# Editing a minibinder against phosphoglycolate phosphatase

The starting design is a helical minibinder of 71 residues, set against a phosphoglycolate phosphatase from Verrucomicrobiota. Every complex here is a computed model, and every binding outcome is a prediction drawn from those models.

Starting design: MSPYVRVFRLIRRLPPEQRPEAFRALAEIKLAVRAARRRGGRSRRRAEDLEAFIRDPEAFLRYLLRRIARR

Target: MIFFVSQFRNIIFDWSGTLVDDLSPVVDATNKVLIHYGKSPLTRNEFCDSFCLPFVNFYKSVLPGISMIELEDMYTHFFDKSDELVEVLPGAKGLLDFCKESGLRVFLLSSIKDEHYRRQSEHLNLNIYFEKVYTEALDKRIRIKSMIDECTLNPQETIFVGDMQHDIEAGHCAEVFTVAVLGGYNSQEKLLESDPDLVIDNLFQLSDYLSENTR

Backbone model:
Amino acid sequence: MIFFVSQFRNIIFDWSGTLVDDLSPVVDATNKVLIHYGKSPLTRNEFCDSFCLPFVNFYKSVLPGISMIELEDMYTHFFDKSDELVEVLPGAKGLLDFCKESGLRVFLLSSIKDEHYRRQSEHLNLNIYFEKVYTEALDKRIRIKSMIDECTLNPQETIFVGDMQHDIEAGHCAEVFTVAVLGGYNSQEKLLESDPDLVIDNLFQLSDYLSENTR
Amino acid sequence: MSPYVRVFRLIRRLPPEQRPEAFRALAEIKLAVRAARRRGGRSRRRAEDLEAFIRDPEAFLRYLLRRIARR
């Protein structure tokens, strides 16, 4: 029997909904864009039920015909003006500390705008954990393959942790081990459709799995 | 729907103290199946037989729980 934790040398994290809770400012900015175009705002639950990545596909469904340049400018304006908070998710710092102490190579792969990542990660003191950061990944299924090549990662020794169907699909495309985190953007039902290798309720559970030795 | 998803849902209905070990065992089987497929030959065929068995998720869950109990 192969021990799960002894196999892995690399871990890739998503940002939003995985390490941080940024849902409030994201929903706030999204709703201001929707209202600008005469659409009804979404509740938090409605947003999580309908939002998808790549985010261009979400906006094509809710605002067909919108220019992506126009969308990005308006969204960024409203996001930068939002008073909503971004918070570290419970267990994120402890997990990142464990990964570093265990000698795992730690990476970030996110669709977040680079400027927003830099401000959030510096404010939250999380920027210090990542060997390399890949932001503005419009399609993670493509970007993860270049990350693996550029960072010389062995996919068989690599974990990808995310909270959305798109993250799990990206991990499968690169043949890495996939961990789905509940409580972020996607529901359990939507995540299970992508067939993740492991599902966790919170980041403390992943710390437990990684710290355990089956032999 | 993937057979693994059906088994996952059954594990979620187990008593909470049994769930972590069951999820770990399921993940280990998925890893072993993928590794066996890459090796090919007899290893691939055995992995494919196990996946065919997973199509009966209650039978597979009983198999998984027996495997855990032997640890």

The binder's first helix rests V5 and F8 on target L192, while R12 pairs with target D201. Along its second helix, R24 meets target Y209 and E212, A27 and L31 lie against target F177, and K30 and R34 face the acidic loop containing target D195 and D197.

Edits always name binder residues. Each candidate is compared with the parent sequence, the best design up to that point.

## Candidate 1

Q: R12 forms a salt bridge with target D201, and L31 rests on target F177. Are R12H and L31M together predicted to enhance affinity, reduce it or leave it alone?

A: They reduce predicted affinity, so the parent sequence stays. H12 only grazes target L182 and Q188. M31 reaches target F4 as well as F177, but binder A27 loses F177. The missing salt bridge or the altered packing could be responsible.

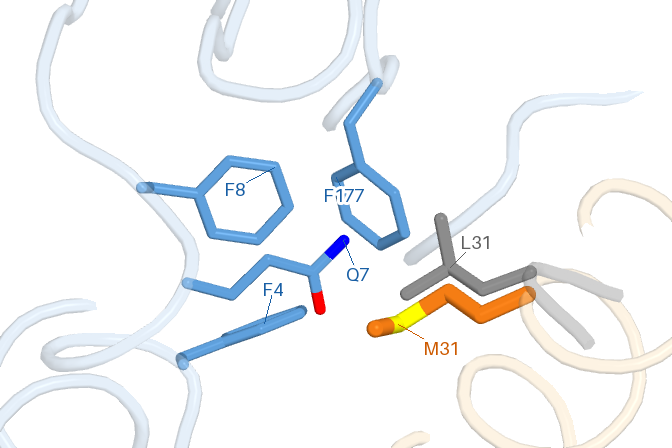
L31M beside target F4, F8 and F177, with the old side chain gray, the new one orange and target residues blue. Each close-up shows one of several predicted models, with close polar atoms joined by dashes; a bond that most other predictions lack is treated as absent in the text.

## Candidate 2

Q: R24 lies against target Y209 and pairs with target E212. Does R24D weaken predicted binding?

A: Yes, greatly, and it is dropped. The model finds no reliable placement for the binder. A likely reason is that aspartate brings a negative charge toward E212 while offering little surface to Y209.

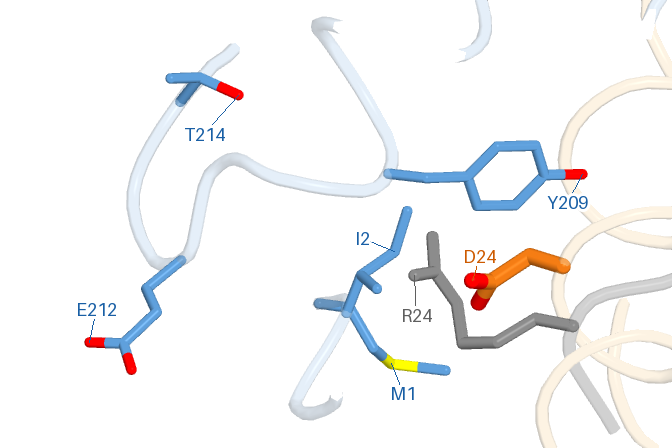
R24D near target Y209 and E212.

## Candidate 3

Q: A27 sits against target F177. Suppose A27K is introduced: what happens to modelled binding?

A: It weakens sharply, with no convincing complex, and the edit is discarded. Alanine's methyl group fits where surfaces come close together. A long, charged lysine probably finds neither room nor enough water there.

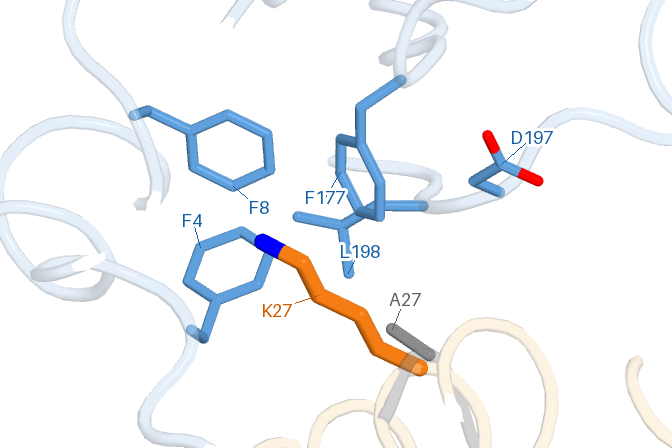
A27K laid onto the parent sequence's pose, by target F177, D197 and L198.

## Candidate 4

Q: R34 pairs with target D197, R38 touches target Q156, and R71 has no lasting target contact. How do R34Q, R38Y and R71Y affect predicted affinity?

A: It decreases steeply, and none is kept. Q34 merely brushes D197, neither tyrosine holds onto the target, and contacts shift along the first two helices. Losing the salt bridge is a plausible cause, though all three edits remove positive charge.

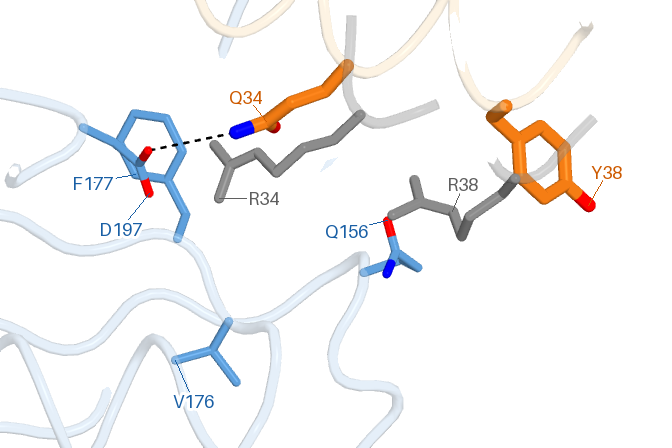
R34Q and R38Y with target Q156, F177 and D197.

## Candidate 5

Q: R24 meets target Y209 and E212, K30 pairs with target D195 and D197, and L31 covers target F177. With R24H, K30R and L31T, is modelled binding tighter, looser or the same?

A: Much looser, and the parent sequence stands. No dependable pose emerges. Arginine preserves the charge at 30, so suspicion falls more on the small, polar threonine beside F177 or the histidine at 24.

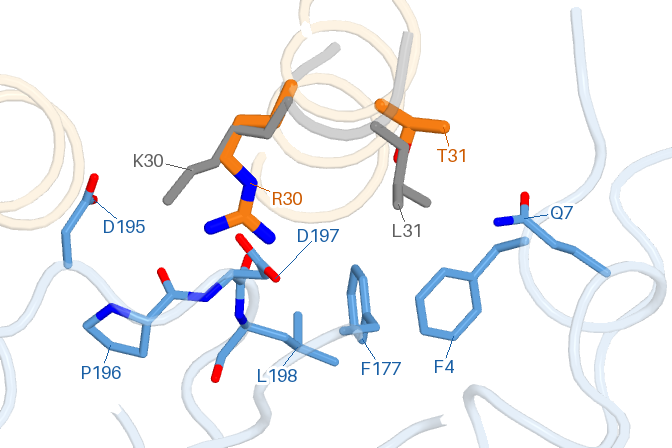
K30R and L31T laid onto the parent sequence's pose, near target F177, D195 and D197.

## Candidate 6

Q: S2, in the binder's opening loop, just grazes target D195. Is S2W predicted to be affinity-enhancing, affinity-reducing or neutral?

A: Neutral in the model, so it is not adopted. W2 makes no lasting contact, and other contacts reshuffle without net benefit. A large aromatic ring presumably adds little without a surface to cover.

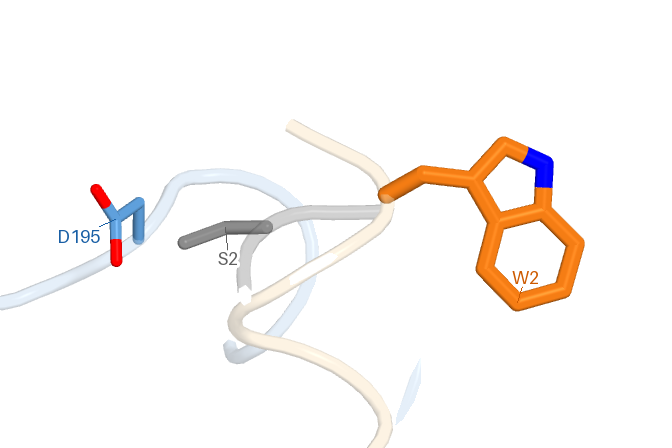
S2W near target D195.

## Candidate 7

Q: R24 engages target Y209 and E212, and E28 touches target M1. Do R24Q and E28D weaken predicted binding?

A: No, they strengthen it, and both enter the parent sequence. Q24 still rests on Y209 but gives up the salt bridge, while D28 hydrogen-bonds to Y209. Binder V5 and F8 also gain contact with target D195.

The shorter side chains may seat the helix better around the tyrosine, though neither edit is tested alone. The E212 salt bridge appears dispensable, so R24D probably suffers from more than its loss.

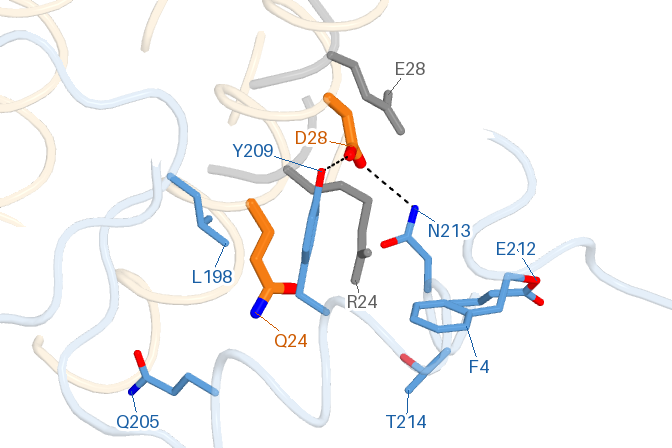
R24Q and E28D around target Y209 and E212.

## Candidate 8

Q: P20 lies against target Q205. Suppose it is replaced, as P20T: what happens to predicted binding?

A: Probably little change, and proline stays. T20 keeps the contact and adds a hydrogen bond to Q205. That bond may simply replace one made with water.

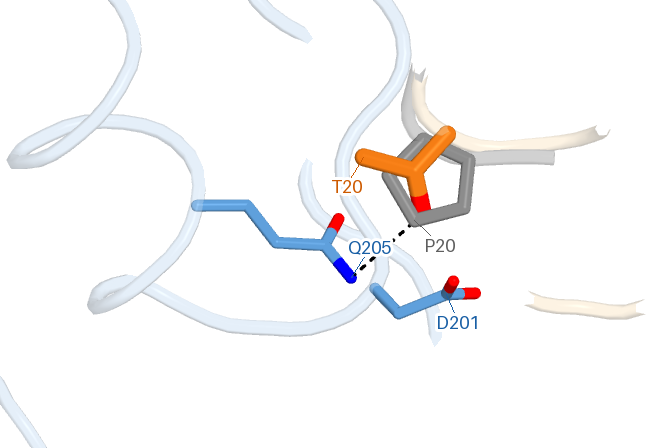
P20T beside target D201 and Q205.

## Candidate 9

Q: K30 pairs with target D195 and D197 and hydrogen-bonds to the target's P196 backbone. L31 lies on target F8 and F177, and R38 on target Q156. What do K30F, L31R and R38Q do to predicted affinity?

A: It falls heavily, no credible complex forms, and the edits are set aside. The chemistry looks mismatched at both 30 and 31: an oily ring faces acids, and a charge faces aromatic rings. Their separate costs are unknown.

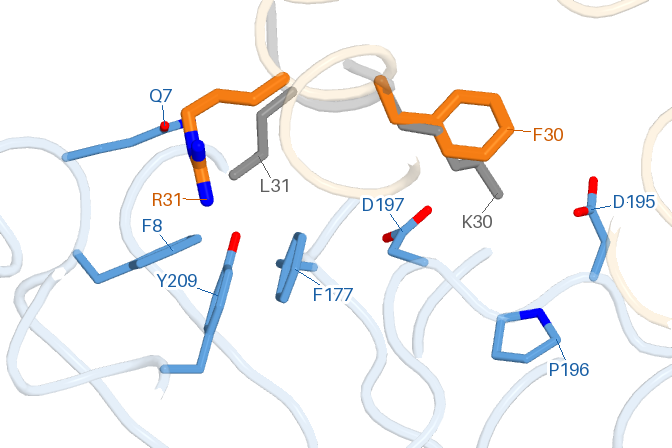
K30F and L31R laid onto the parent sequence's pose, near target F8, F177, D195 and D197.

## Candidate 10

Q: R9 now forms salt bridges with target E189 and E193, and L31 rests on target F8 and F177. What is the predicted verdict on R9H with L31V: tighter, looser or the same?

A: Far looser, without a trustworthy pose, so neither is retained. Histidine is shorter than arginine and mostly uncharged. Valine has less reach than leucine and suits helices less well. Either edit could undo the interface.

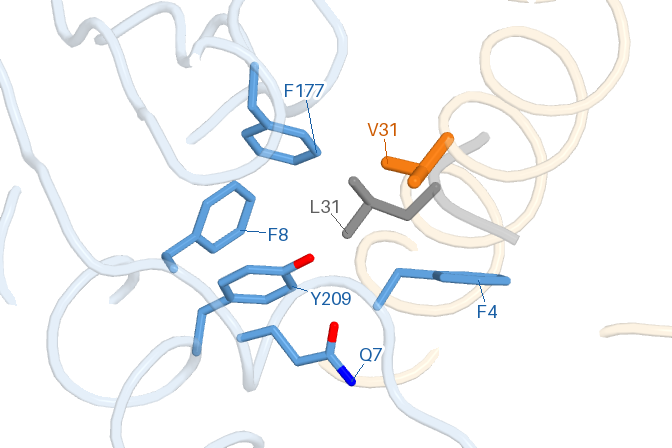
L31V near target F8 and F177.

## Candidate 11

Q: Binder F8 spreads across target L192, D195, P196 and V199. How does the model classify F8A: affinity-enhancing, affinity-reducing or neutral?

A: Affinity-enhancing in the model, and it joins the parent sequence. A8 only skims L192, and binder K30 loses its salt bridge to target D197. The contacts do not explain this gain. The ring may crowd the site, but that is a guess.

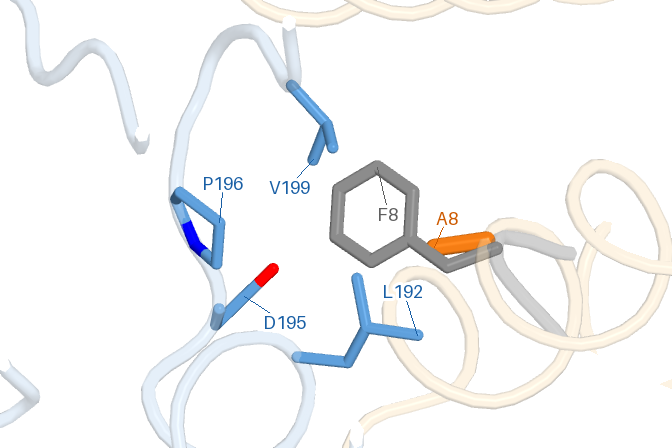
F8A facing target L192, D195, P196 and V199.

## Candidate 12

Q: R9 pairs with target E193, and A27 nestles against target F177 and L198. Do R9L and A27K weaken modelled binding?

A: Yes, severely, and both are dropped. The binder finds no settled position. A27K does similar damage alone in candidate 3, so this result says little about R9L.

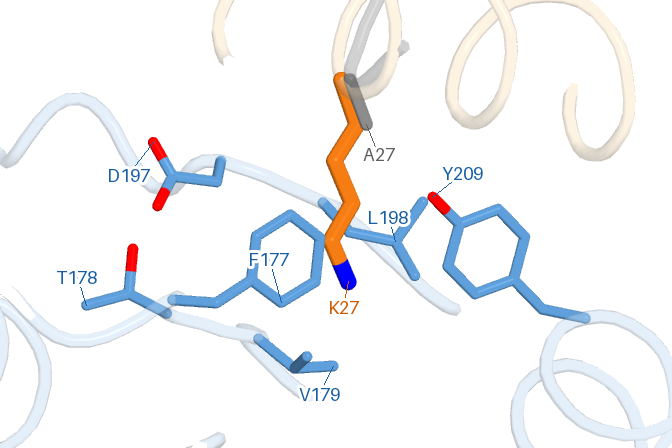
A27K laid onto the parent sequence's pose, among target F177, L198 and Y209.

## Candidate 13

Q: F23 touches target V199, D28 hydrogen-bonds to target Y209, and A32 touches target F3. If F23Y, D28E and A32K are introduced, what is expected of binding?

A: Little predicted change, so the parent sequence remains. Y23 keeps V199, E28 trades Y209 for target F4, and K32 has no stable partner. Binder L31 gains target F4, and R12 gains target L192. These additions may offset the lost hydrogen bond.

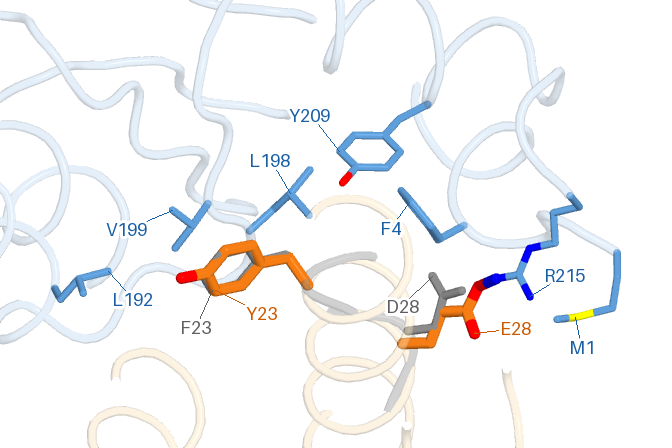
F23Y and D28E with target F4, V199 and Y209.

## Candidate 14

Q: A32 touches target F3, A35 has no regular target contact, and R38 brushes target Q156. What is the effect of A32V, A35I and R38T on computed affinity?

A: It decreases, and the edits are left behind. V32 meets target I2, I35 meets target V5, and T38 loses touch, while binder K30 regains its salt bridge to target D197. The contacts give no clear explanation. All three new residues branch next to the backbone, which may destabilize the helix.

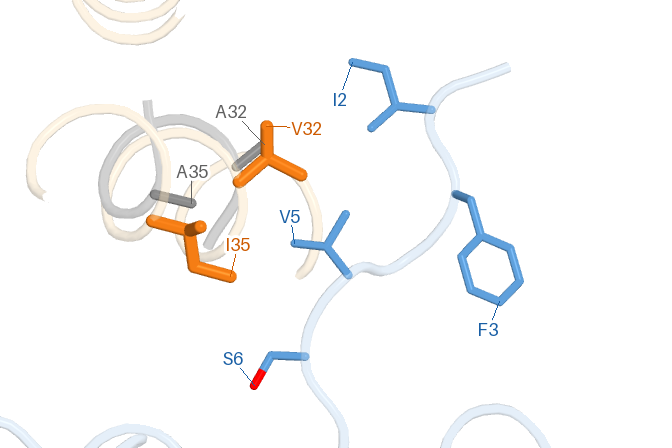
A32V and A35I near target I2, F3 and V5.

## Candidate 15

Q: R12 touches target L182, hydrogen-bonds to target Q188 and pairs with target D201. K30 engages the target's D195–D197 loop, and I54, in the third helix, has no persistent target contact. Do R12A, K30R and I54A give tighter, looser or unchanged predicted binding?

A: Tighter, and all three pass into the parent sequence. R30 forms salt bridges with both D195 and D197 and keeps the hydrogen bond to the P196 backbone. A12 only grazes target Q188 and L192, A54 makes no lasting contact, and binder S2 settles against D195.

Arginine's broad charged group may span the loop better than lysine's tip, but K30R is not isolated and also appears in candidate 5. The D201 salt bridge seems expendable, which shifts suspicion in candidate 1 toward L31M or the histidine itself.

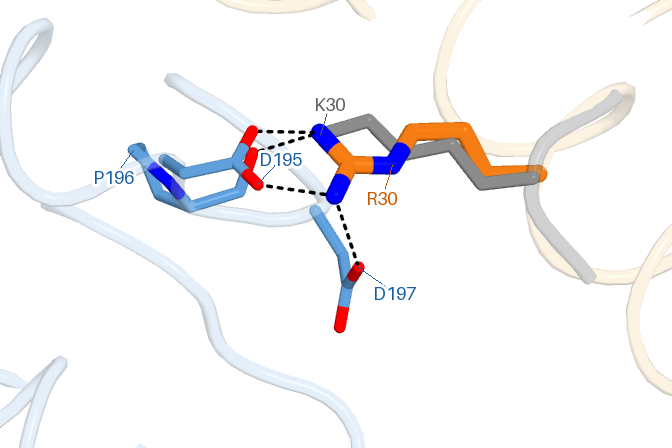
K30R at target D195, P196 and D197.

## Candidate 16

Q: R38 lies against target Q156. Is R38Q predicted to enhance affinity, reduce it or be neutral?

A: Neutral in the model, so arginine stays. Q38 hydrogen-bonds to Q156, apparently an even trade. This tolerance suggests that the other edits drive the loss in candidate 9.

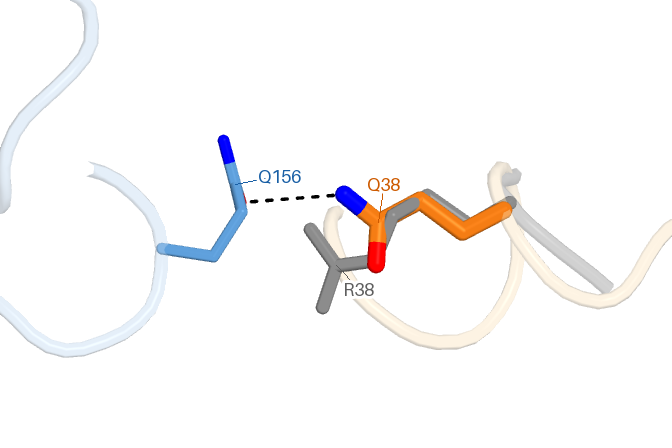
R38Q beside target Q156.

## Candidate 17

Q: Binder V5 rests on target E193 and D195, D28 hydrogen-bonds to target Y209, and L31 covers target F8 and F177. Do V5A, D28E and L31R weaken predicted binding?

A: Yes, by a wide margin, and none is kept. A5 and E28 make only glancing contacts, and binder S2 loses D195. R31 touches target V5, F8 and F177 and hydrogen-bonds to the target's S6 backbone. Binder A32, A36 and R39 also gain contacts near the target's N-terminus. These gains probably cannot repay a charge among aromatic rings and a looser fit elsewhere.

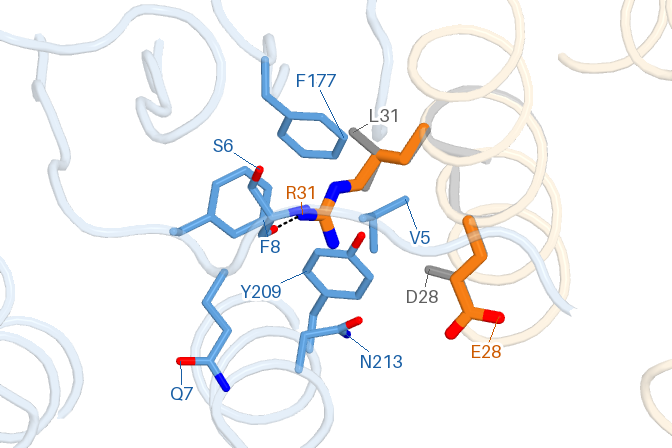
L31R and D28E near target S6, F8, F177 and Y209.

## Candidate 18

Q: A27 fits against target F177 and L198, L31 covers target F8 and F177, and A36 has no consistent target contact. Suppose A27R, L31I and A36Y are introduced: what happens to modelled binding?

A: It weakens drastically, with no reliable complex, and the parent sequence stands. Arginine at 27 probably meets the same lack of room as lysine, although the other edits may contribute.

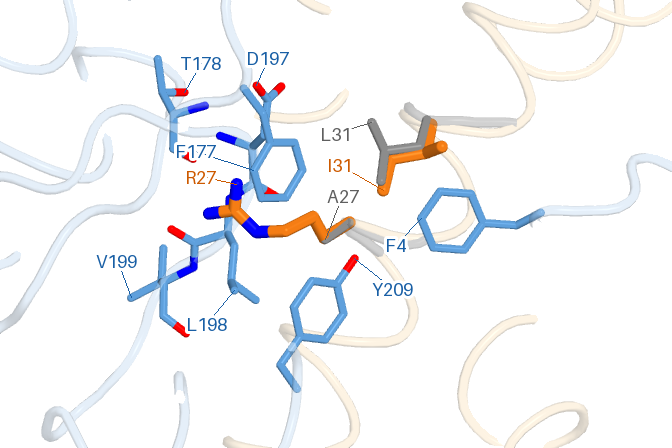
A27R and L31I laid onto the parent sequence's pose, near target F177, L198 and Y209.

## The resulting design

The best design is candidate 15, carrying F8A, R12A, R24Q, E28D, K30R and I54A. It is predicted to bind far better than the start, with a confidently modelled interface.

Final sequence: MSPYVRVARLIARLPPEQRPEAFQALADIRLAVRAARRRGGRSRRRAEDLEAFARDPEAFLRYLLRRIARR

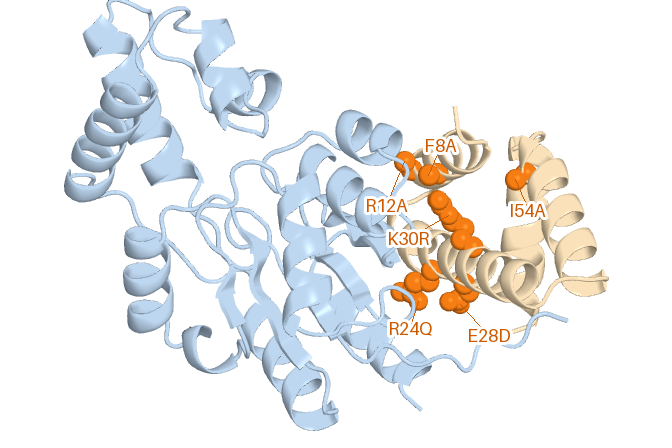
The final complex, with the target pale blue, the binder pale orange and side chains that differ from the start as orange spheres.

## What this target wants

The predictions favor a compact, nonpolar centre on the binder's second helix: alanine at 27 against target F177 and L198, leucine at 31 against target F8 and F177, and an aromatic ring at 23 on target V199. Every candidate that replaces L31 fares worse, although each carries other edits too.

They also favor positive side chains facing the target's acids: binder R30 and R34 at the D195–D197 loop, and R9 at E189 and E193. The cases for R9 and R34 rest on contacts and combined edits. Binder Q24 and D28 together suit target Y209.

On the first helix, the models prefer alanine to phenylalanine at 8, accept alanine at 12, and keep V5 against target E193 and D195. Binder positions 2, 20 and 38 tolerate the single edits tried, without benefit.

The predictions argue against long, charged side chains at 27, aspartate at 24 and, less directly, charge at 31 or a hydrophobic ring at 30. Extra contacts alone do not reliably improve predicted binding to this target.